# Designing a nanobody against ClpS

The target is ClpS, an adapter protein of the ATP-dependent Clp protease, from Gammaproteobacteria.

Target sequence: MNDEIVIIKASHDDTLVTPKTADPIVQEPPRYRVVLLNDDYTPMDFVVEVLQKFFGKSQHDAVRIMLEVHHQGRGVAGIFTPDIAETKAAMVNDYSRANGHPLTAVTERDD

Starting nanobody: DVQLQASGGGSVQAGGSLRLSCVASQNIFSFYQMGWYRQVPGSQRERVALIVRDKTFYAGSVEGRFTISRDNAKNSIYLQMNNLKPEDSAVYYCRAIRSREYWGQGTQVTVSS

Here is the predicted structure of the unmutated complex.
């Protein structure tokens, strides 16, 4: 029986979105997922709370995503621009640490 | 950048003890999850122990034998490993994570039967 959680490094792209205003093809910033990682120690109701508090999920959707985290090892909490995704992940991690939980949010490109 | 230096590994007979240390280049423990992981060649790193503020968490295979602790004044975490078994042989890595993760360079633990 293997309970291990695969830790996925946050995607961190040095090639920033190229902000050009003169180009008729608008190059939108790349989108980033905020992903919650299962750790087998954070209470399930805390994960639901985090999803509602920081990602605006309904209770139904927060429970569904929490179950994905629990059963699949990870769950997508939301998709944002790079700056917002980083901010959301940091807020989750700060909140989790303040409450003594190892819940970890990471960012990765949404390709 | 946070730099982590792991040390304290070595060779020991089964049933023996070792204490690992990990020193951080700056005081980060208030905002970071800290932990110990281990890896046998050809396998993924596995979580051994975590410390989050004053709470500790352990893999089932080491619970009751290993103790993670920290000393904020020395910017260090420790892993006290008792009753070591050959299956505990691995390279042990310390880790700090918040929005980014940082790893120590690892320290080898070898347990002879």
């Amino acid at each position: 029986m293997n309970d291990e959680i695969v830790i996925i490094k946050a995607s961190h792209d040095d090639t920033l979105v190229t902000p050009k205003t003169a180009d008729p093809i608008v190059q939108e910033p790349p989108r980033y997922r905020v992903v919650l990682l299962n750790d087998d120690y954070t209470p399930m109701d805390f994960v639901v709370e985090v999803l509602q508090k920081f990602f605006g999920k309904s209770q139904h959707d927060a429970v569904r995503i929490m179950l994905e985290v629990h059963h699949q090892g990870r769950g997508v909490a939301g998709i944002f621009t790079p700056d917002i995704a980083e901010t959301k992940a940091a807020m989750v991690n700060d909140y989790s640490r303040a409450n003594g939980h190892p819940l970890t949010a990471v960012t990765e490109r949404d390709d | 950048d946070v730099q982590l230096q792991a040390s304290g590994g070595g060779s020991v007979q089964a049933g023996g003890s070792l204490r690992l240390s990990c020193v951080a280049s700056q005081n980060i423990f208030s905002f970071y999850q800290m932990g110990w992981y281990r890896q046998v060649p050809g396998s993924q790193r596995e979580r051994v122990a975590l410390i989050v503020r004053d709470k500790t968490f352990y893999a089932g295979s080491v619970e009751g034998r290993f103790t993670i602790s920290r000393d904020n004044a020395k910017n260090s975490i420790y892993l006290q490993m008792n009753n070591l078994k050959p299956e505990d042989s691995a390279v042990y890595y310390c880790r700090a994570i918040r929005s980014r993760e940082y790893w120590g360079q690892g320290t080898q633990v070898t347990v002879s039967s």

The site spans a helix carrying Asn93, Asp94 and Arg97, neighboring strands, and loops carrying Asp39, Asp40, Tyr41 and Pro102. The nanobody initially rests Leu50 and Phe57 against Tyr41 and Pro102, hydrogen-bonds through Gln33, and forms salt bridges from Arg47 to Asp40 and from Arg98 to Asp94. Numbering runs sequentially along each chain, without an antibody scheme.

All structures and binding changes here are computed predictions, not measurements. Each step mutates the best design so far and is compared with it.

1. What happens with R53K and Y58W? The variant ranks about the same and is not kept. In CDR2, Arg53 lies against the target's Arg97 and Ala98 and hydrogen-bonds to the Ala98 backbone, whereas lysine only grazes them. Trp58 keeps the hydrogen bond to the target's Tyr41, which uses the nanobody's backbone and so needs no particular side chain.

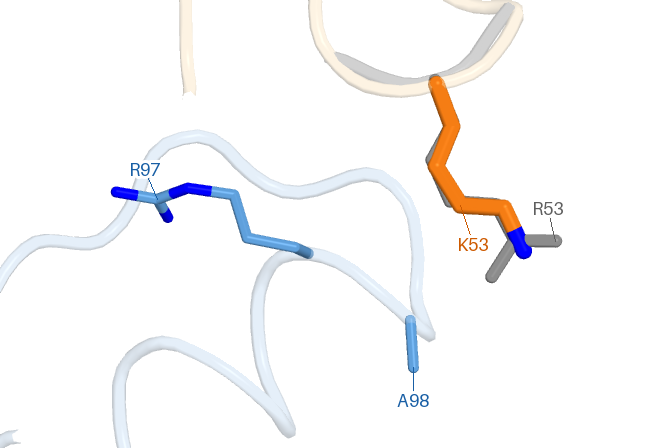
R53K beside the target's Arg97 and Ala98, with the old side chain gray, the new one orange and target residues blue. These views use one predicted model apiece and draw its polar contacts as dashes; the description keeps to bonds found in a majority of the models.

2. How do R53K, F57E and E101K fare together? They rank far lower, and no reliable pose emerges. R53K was tolerated in step 1, and Glu101 in CDR3 has no stable contact to lose. Suspicion falls on F57E, which replaces a ring lying against the target's Tyr41 and Pro102 with a charge, though this step does not isolate it.

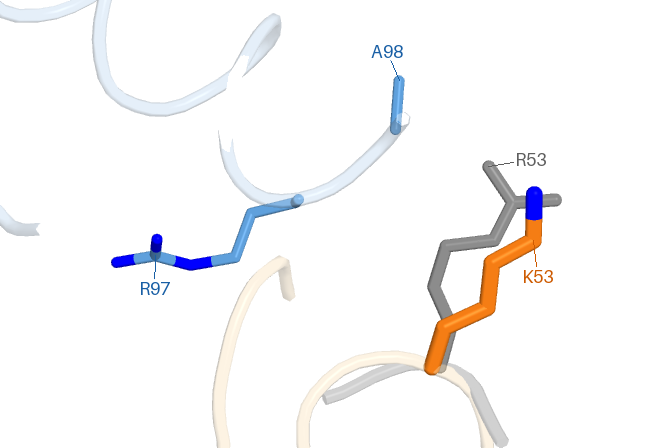
R53K near the target's Arg97 and Ala98, with the variant laid onto the earlier pose.

3. What about L50I with F57W? The pair underperforms in silico, leaving the pose uncertain. Both CDR2 positions cover the target's Tyr41 and Pro102. The replacements are still hydrophobic, so altered branching or extra bulk may spoil the fit.

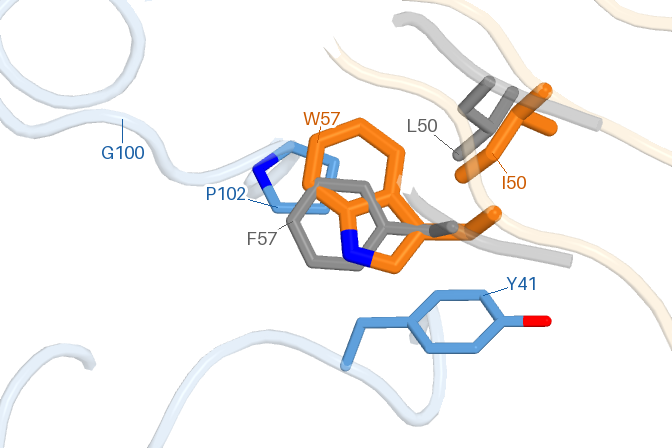
F57W and L50I by the target's Tyr41, Gly100 and Pro102.

4. What does F57T do alone? Predicted affinity is much lower, with no dependable pose. Threonine is small and partly polar, and probably cannot replace the broad face that Phe57 offers the target's Tyr41 and Pro102.

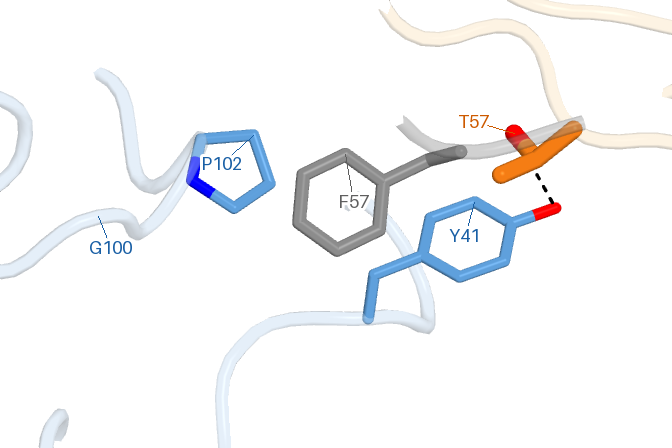
F57T by the target's Tyr41, Gly100 and Pro102.

5. How does Y58K compare? The ranking is essentially unchanged, so the starting design stays. Lys58 preserves the backbone hydrogen bond to the target's Tyr41, and the nanobody's Ala59 adds another. A ring at 58 appears dispensable.

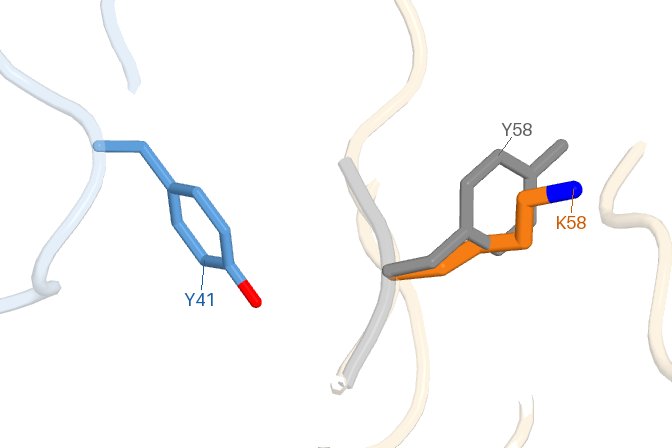
Y58K next to the target's Tyr41.

6. What comes of K55N and Y58F? The variant is predicted to bind more tightly and becomes the best design so far. Lys55 rests on the target's Gly100, which the shorter, neutral asparagine hardly reaches, while Phe58 retains the backbone bond to Tyr41. These contacts do not explain the gain, and neither mutation can be credited separately.

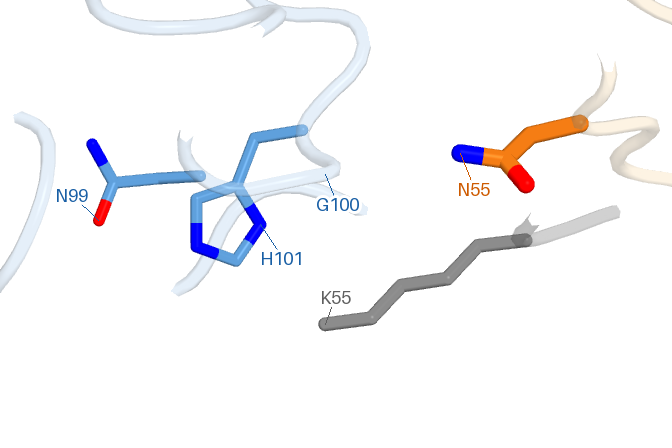
K55N near the target's Asn99, Gly100 and His101.

7. What is the effect of R95N? The modelled interface deteriorates sharply, and the pose becomes unreliable. Arg95, at the base of CDR3, only brushes the target's Leu37, too little contact to explain the loss. It may instead support the loop's shape.

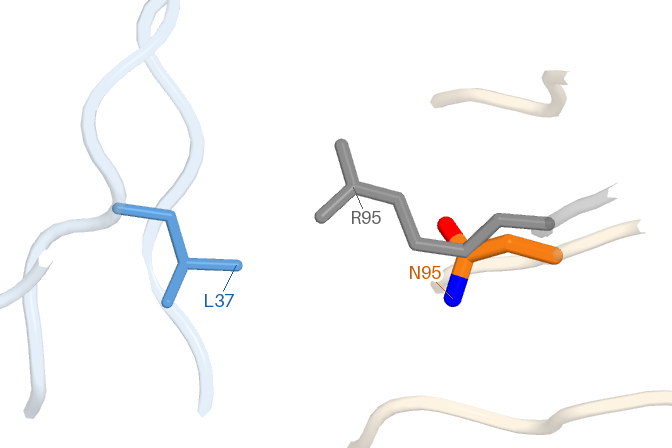
R95N near the target's Leu37.

8. And R98G? It ranks far lower, without a trustworthy pose. In the best design so far, CDR3's Arg98 merely skims the target's Ala105, so lost contact is an unlikely explanation. Glycine's flexibility might unsettle the loop.

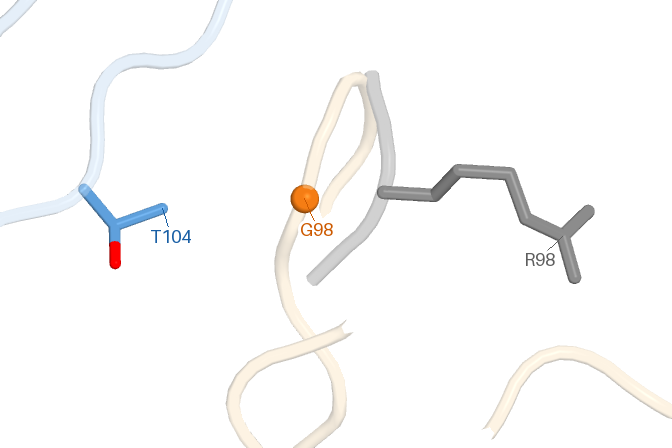
R98G near the target's Thr104, with the variant laid onto the earlier pose.

9. Where does L50A lead? The variant is predicted to bind much more weakly. Alanine loses leucine's contacts with the target's Tyr41 and Pro102, and the nanobody shifts. Its framework Arg47 gives up both the Asp40 salt bridge and its contact with Tyr41. New hydrogen bonds to the target's Arg97 and Leu103 and a contact with Asp94 evidently do not compensate.

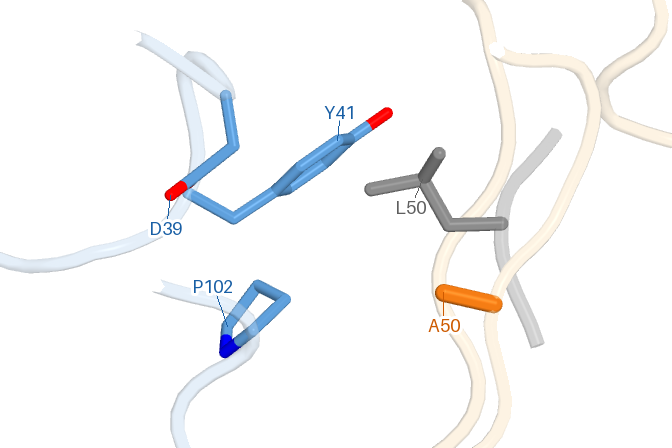
L50A by the target's Asp39, Tyr41 and Pro102.

10. What does V52T bring? It ranks far higher and is carried forward. In CDR2, threonine sits against the target's Arg97 and Pro102 just as valine does. A hydroxyl in a similar shape may suit this partly polar spot, but the contacts do not account for the gain. The nanobody's Arg47 and Arg53 even lose contact with Tyr41 and Arg97, respectively.

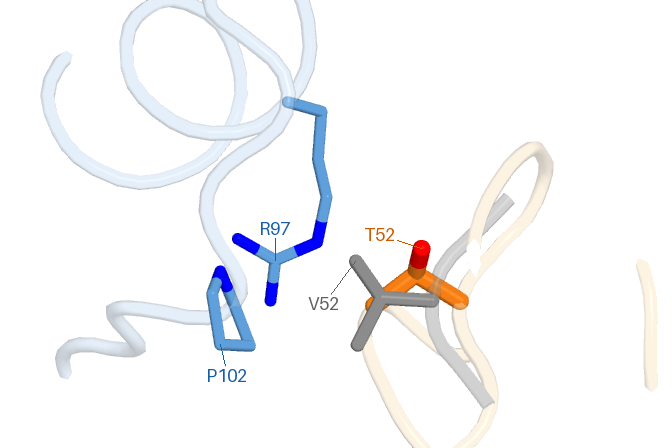
V52T by the target's Arg97 and Pro102, with the old binder laid onto the new pose.

11. What follows from F29L? Predicted affinity stays about level, and the mutation is set aside. Neither side chain at this CDR1 position makes lasting contact with the target, which fits the neutral result.

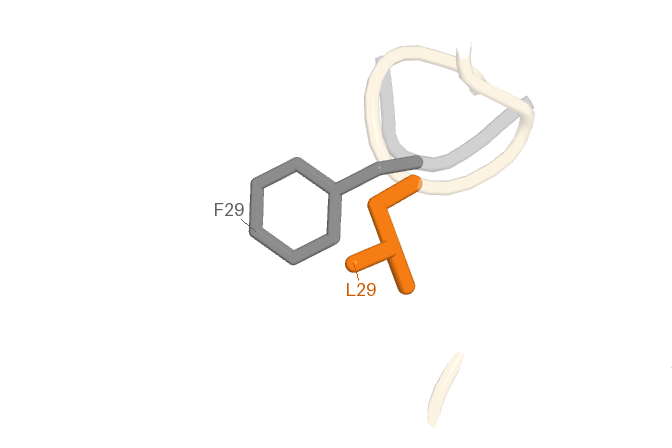
F29L, with no target residue close enough to be drawn.

12. How does L50W fare? It underperforms badly in silico and yields no convincing pose. Tryptophan is probably too bulky for leucine's place against the target's Tyr41 and Pro102. Together with L50A, this suggests a narrow size preference.

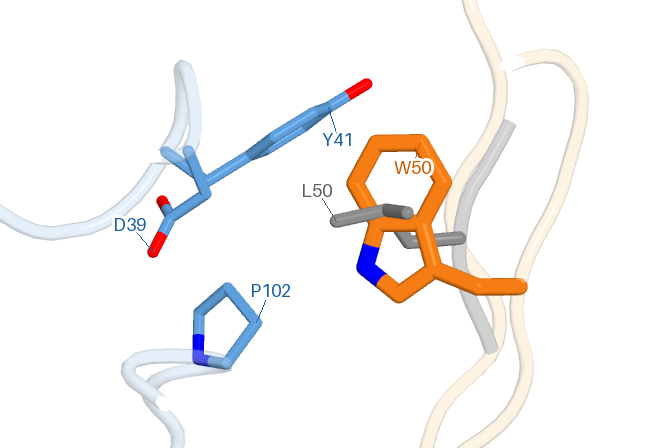
L50W by the target's Asp39, Tyr41 and Pro102.

13. What do Q33A, T52D and E101F do together? Predicted affinity is far lower, and the pose is unresolved. Alanine cannot make the hydrogen bonds from CDR1's Gln33 to the target's Thr104 and Pro102 backbone. Aspartate brings a charge beside Pro102, and phenylalanine adds bulk where Glu101 now meets the target's Leu37. Any of these could contribute.

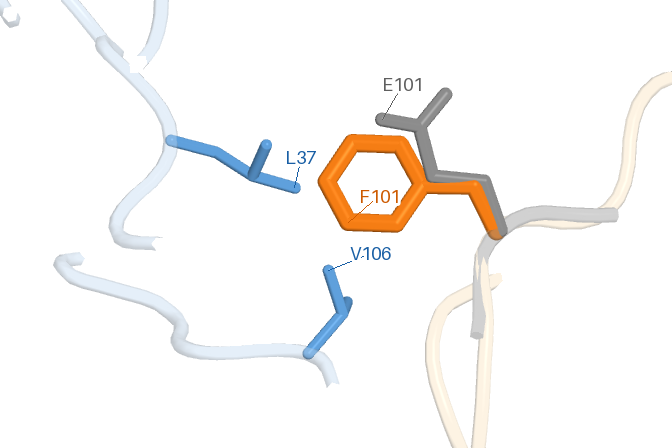
E101F near the target's Leu37 and Val106, with the variant laid onto the earlier pose.

14. What about Y32L with R98Q? The modelled interface deteriorates greatly. In CDR1, Leu32 keeps tyrosine's contact with the target's Asn93 and backbone bond to Arg97, and also reaches Thr104. Gln98 loses arginine's faint contacts, the backbone bond between the nanobody's Ser99 and the target's Thr107 disappears, and Glu101 leaves Leu37. This suggests a disturbed CDR3, though either mutation could be responsible.

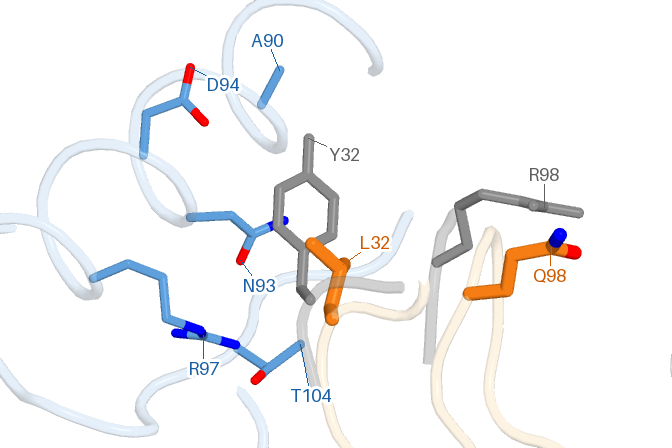
Y32L and R98Q with the target's Ala90, Asn93, Asp94, Arg97 and Thr104.

15. How does F57D compare? It ranks far lower, with no credible pose. Aspartate removes the ring that covers the target's Tyr41 and Pro102 and brings a negative charge toward a loop that is already acidic. Since neutral threonine also fared poorly, losing the ring may be reason enough.

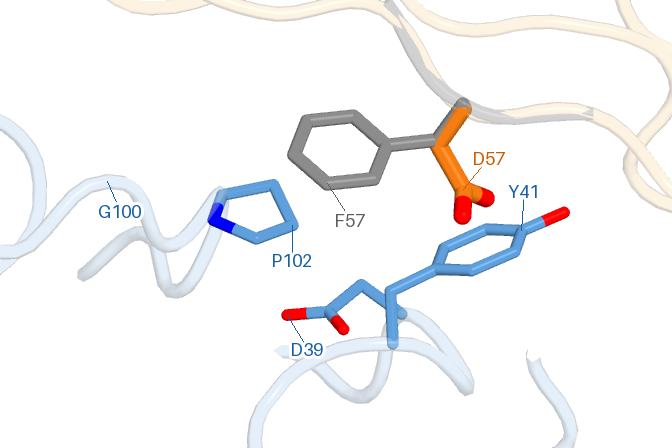
F57D near the target's Asp39, Tyr41, Gly100 and Pro102, with the variant laid onto the earlier pose.

16. What comes of F29L, Y32W and E101I? The trio outperforms the best design so far in silico and replaces it. Trp32 keeps the Asn93 contact and the backbone bond to Arg97 while spreading along the target's helix to Ala90 and Asp94. Ile101 gives the target's Leu37 a hydrophobic partner in place of a charged one. Leu29 remains out of contact and was neutral alone, so the gain probably comes from one or both of the others.

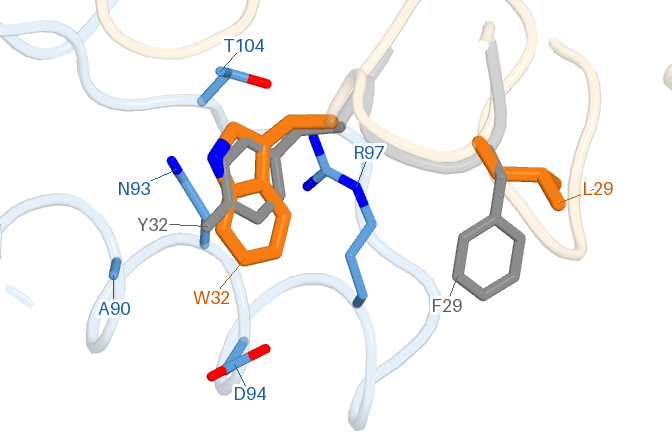
Y32W and F29L, shown with the target's Ala90, Asn93, Asp94, Arg97 and Thr104.

17. What happens with Q33N, F57Y and F58L? Predicted binding is much weaker, and the pose moves. The shorter Asn33 loses glutamine's hydrogen bonds to the target's Pro102 and Thr104. Tyr57 leaves Tyr41 and Pro102 and only grazes Gly100, while Leu58 loses the backbone bond to Tyr41. Position 58 has tolerated varied side chains, making the other two mutations likelier causes.

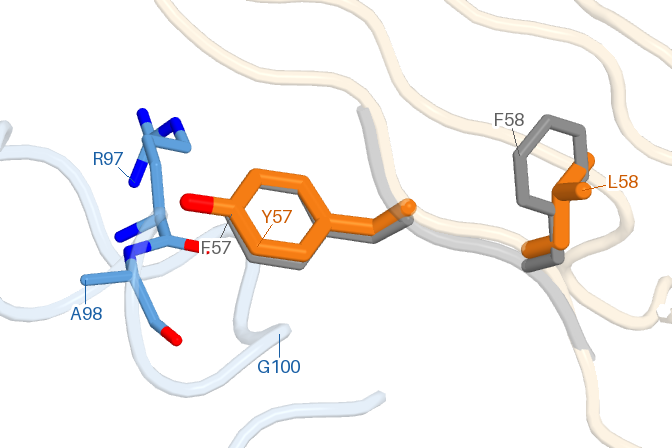
F57Y and F58L with the target's Arg97, Ala98 and Gly100, the old binder laid onto the new pose.

The best design overall comes from step 16 and carries F29L, Y32W, V52T, K55N, Y58F and E101I. It ranks far higher than the start, and its interface is predicted with confidence.

Final nanobody: DVQLQASGGGSVQAGGSLRLSCVASQNILSFWQMGWYRQVPGSQRERVALITRDNTFFAGSVEGRFTISRDNAKNSIYLQMNNLKPEDSAVYYCRAIRSRIYWGQGTQVTVSS

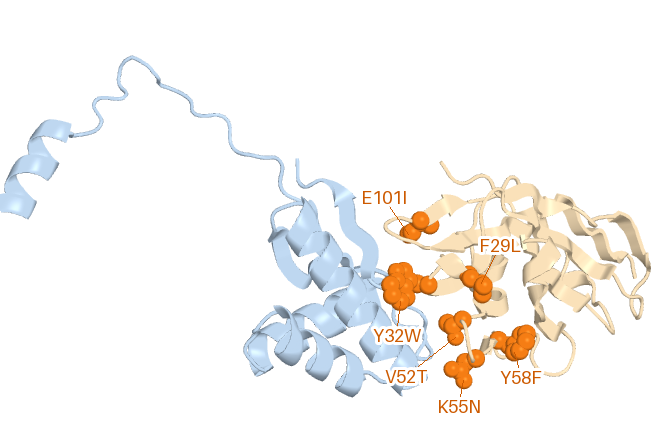
The final complex, with the target pale blue, the nanobody pale orange and side chains that differ from the start as orange spheres.

What does this target want from a binder? The predictions favor a closely fitted hydrophobic pair, Leu50 and Phe57, over the target's Tyr41 and Pro102, with Thr52 against Arg97 and Pro102. The favored design also keeps Gln33 hydrogen-bonded to Pro102 and Thr104, Arg47 paired with Asp40, and Ser99 bonded backbone to backbone with Thr107. A large aromatic at 32 against the helix and a hydrophobic residue at 101 against Leu37 look useful, although they improved the ranking only in combination. Position 58 binds through its backbone and, like 29, allows some variety.

The predictions argue against making position 50 much smaller or larger, and against small polar or charged residues at 57. They also favor keeping Arg95 and Arg98, despite how little these touch the target.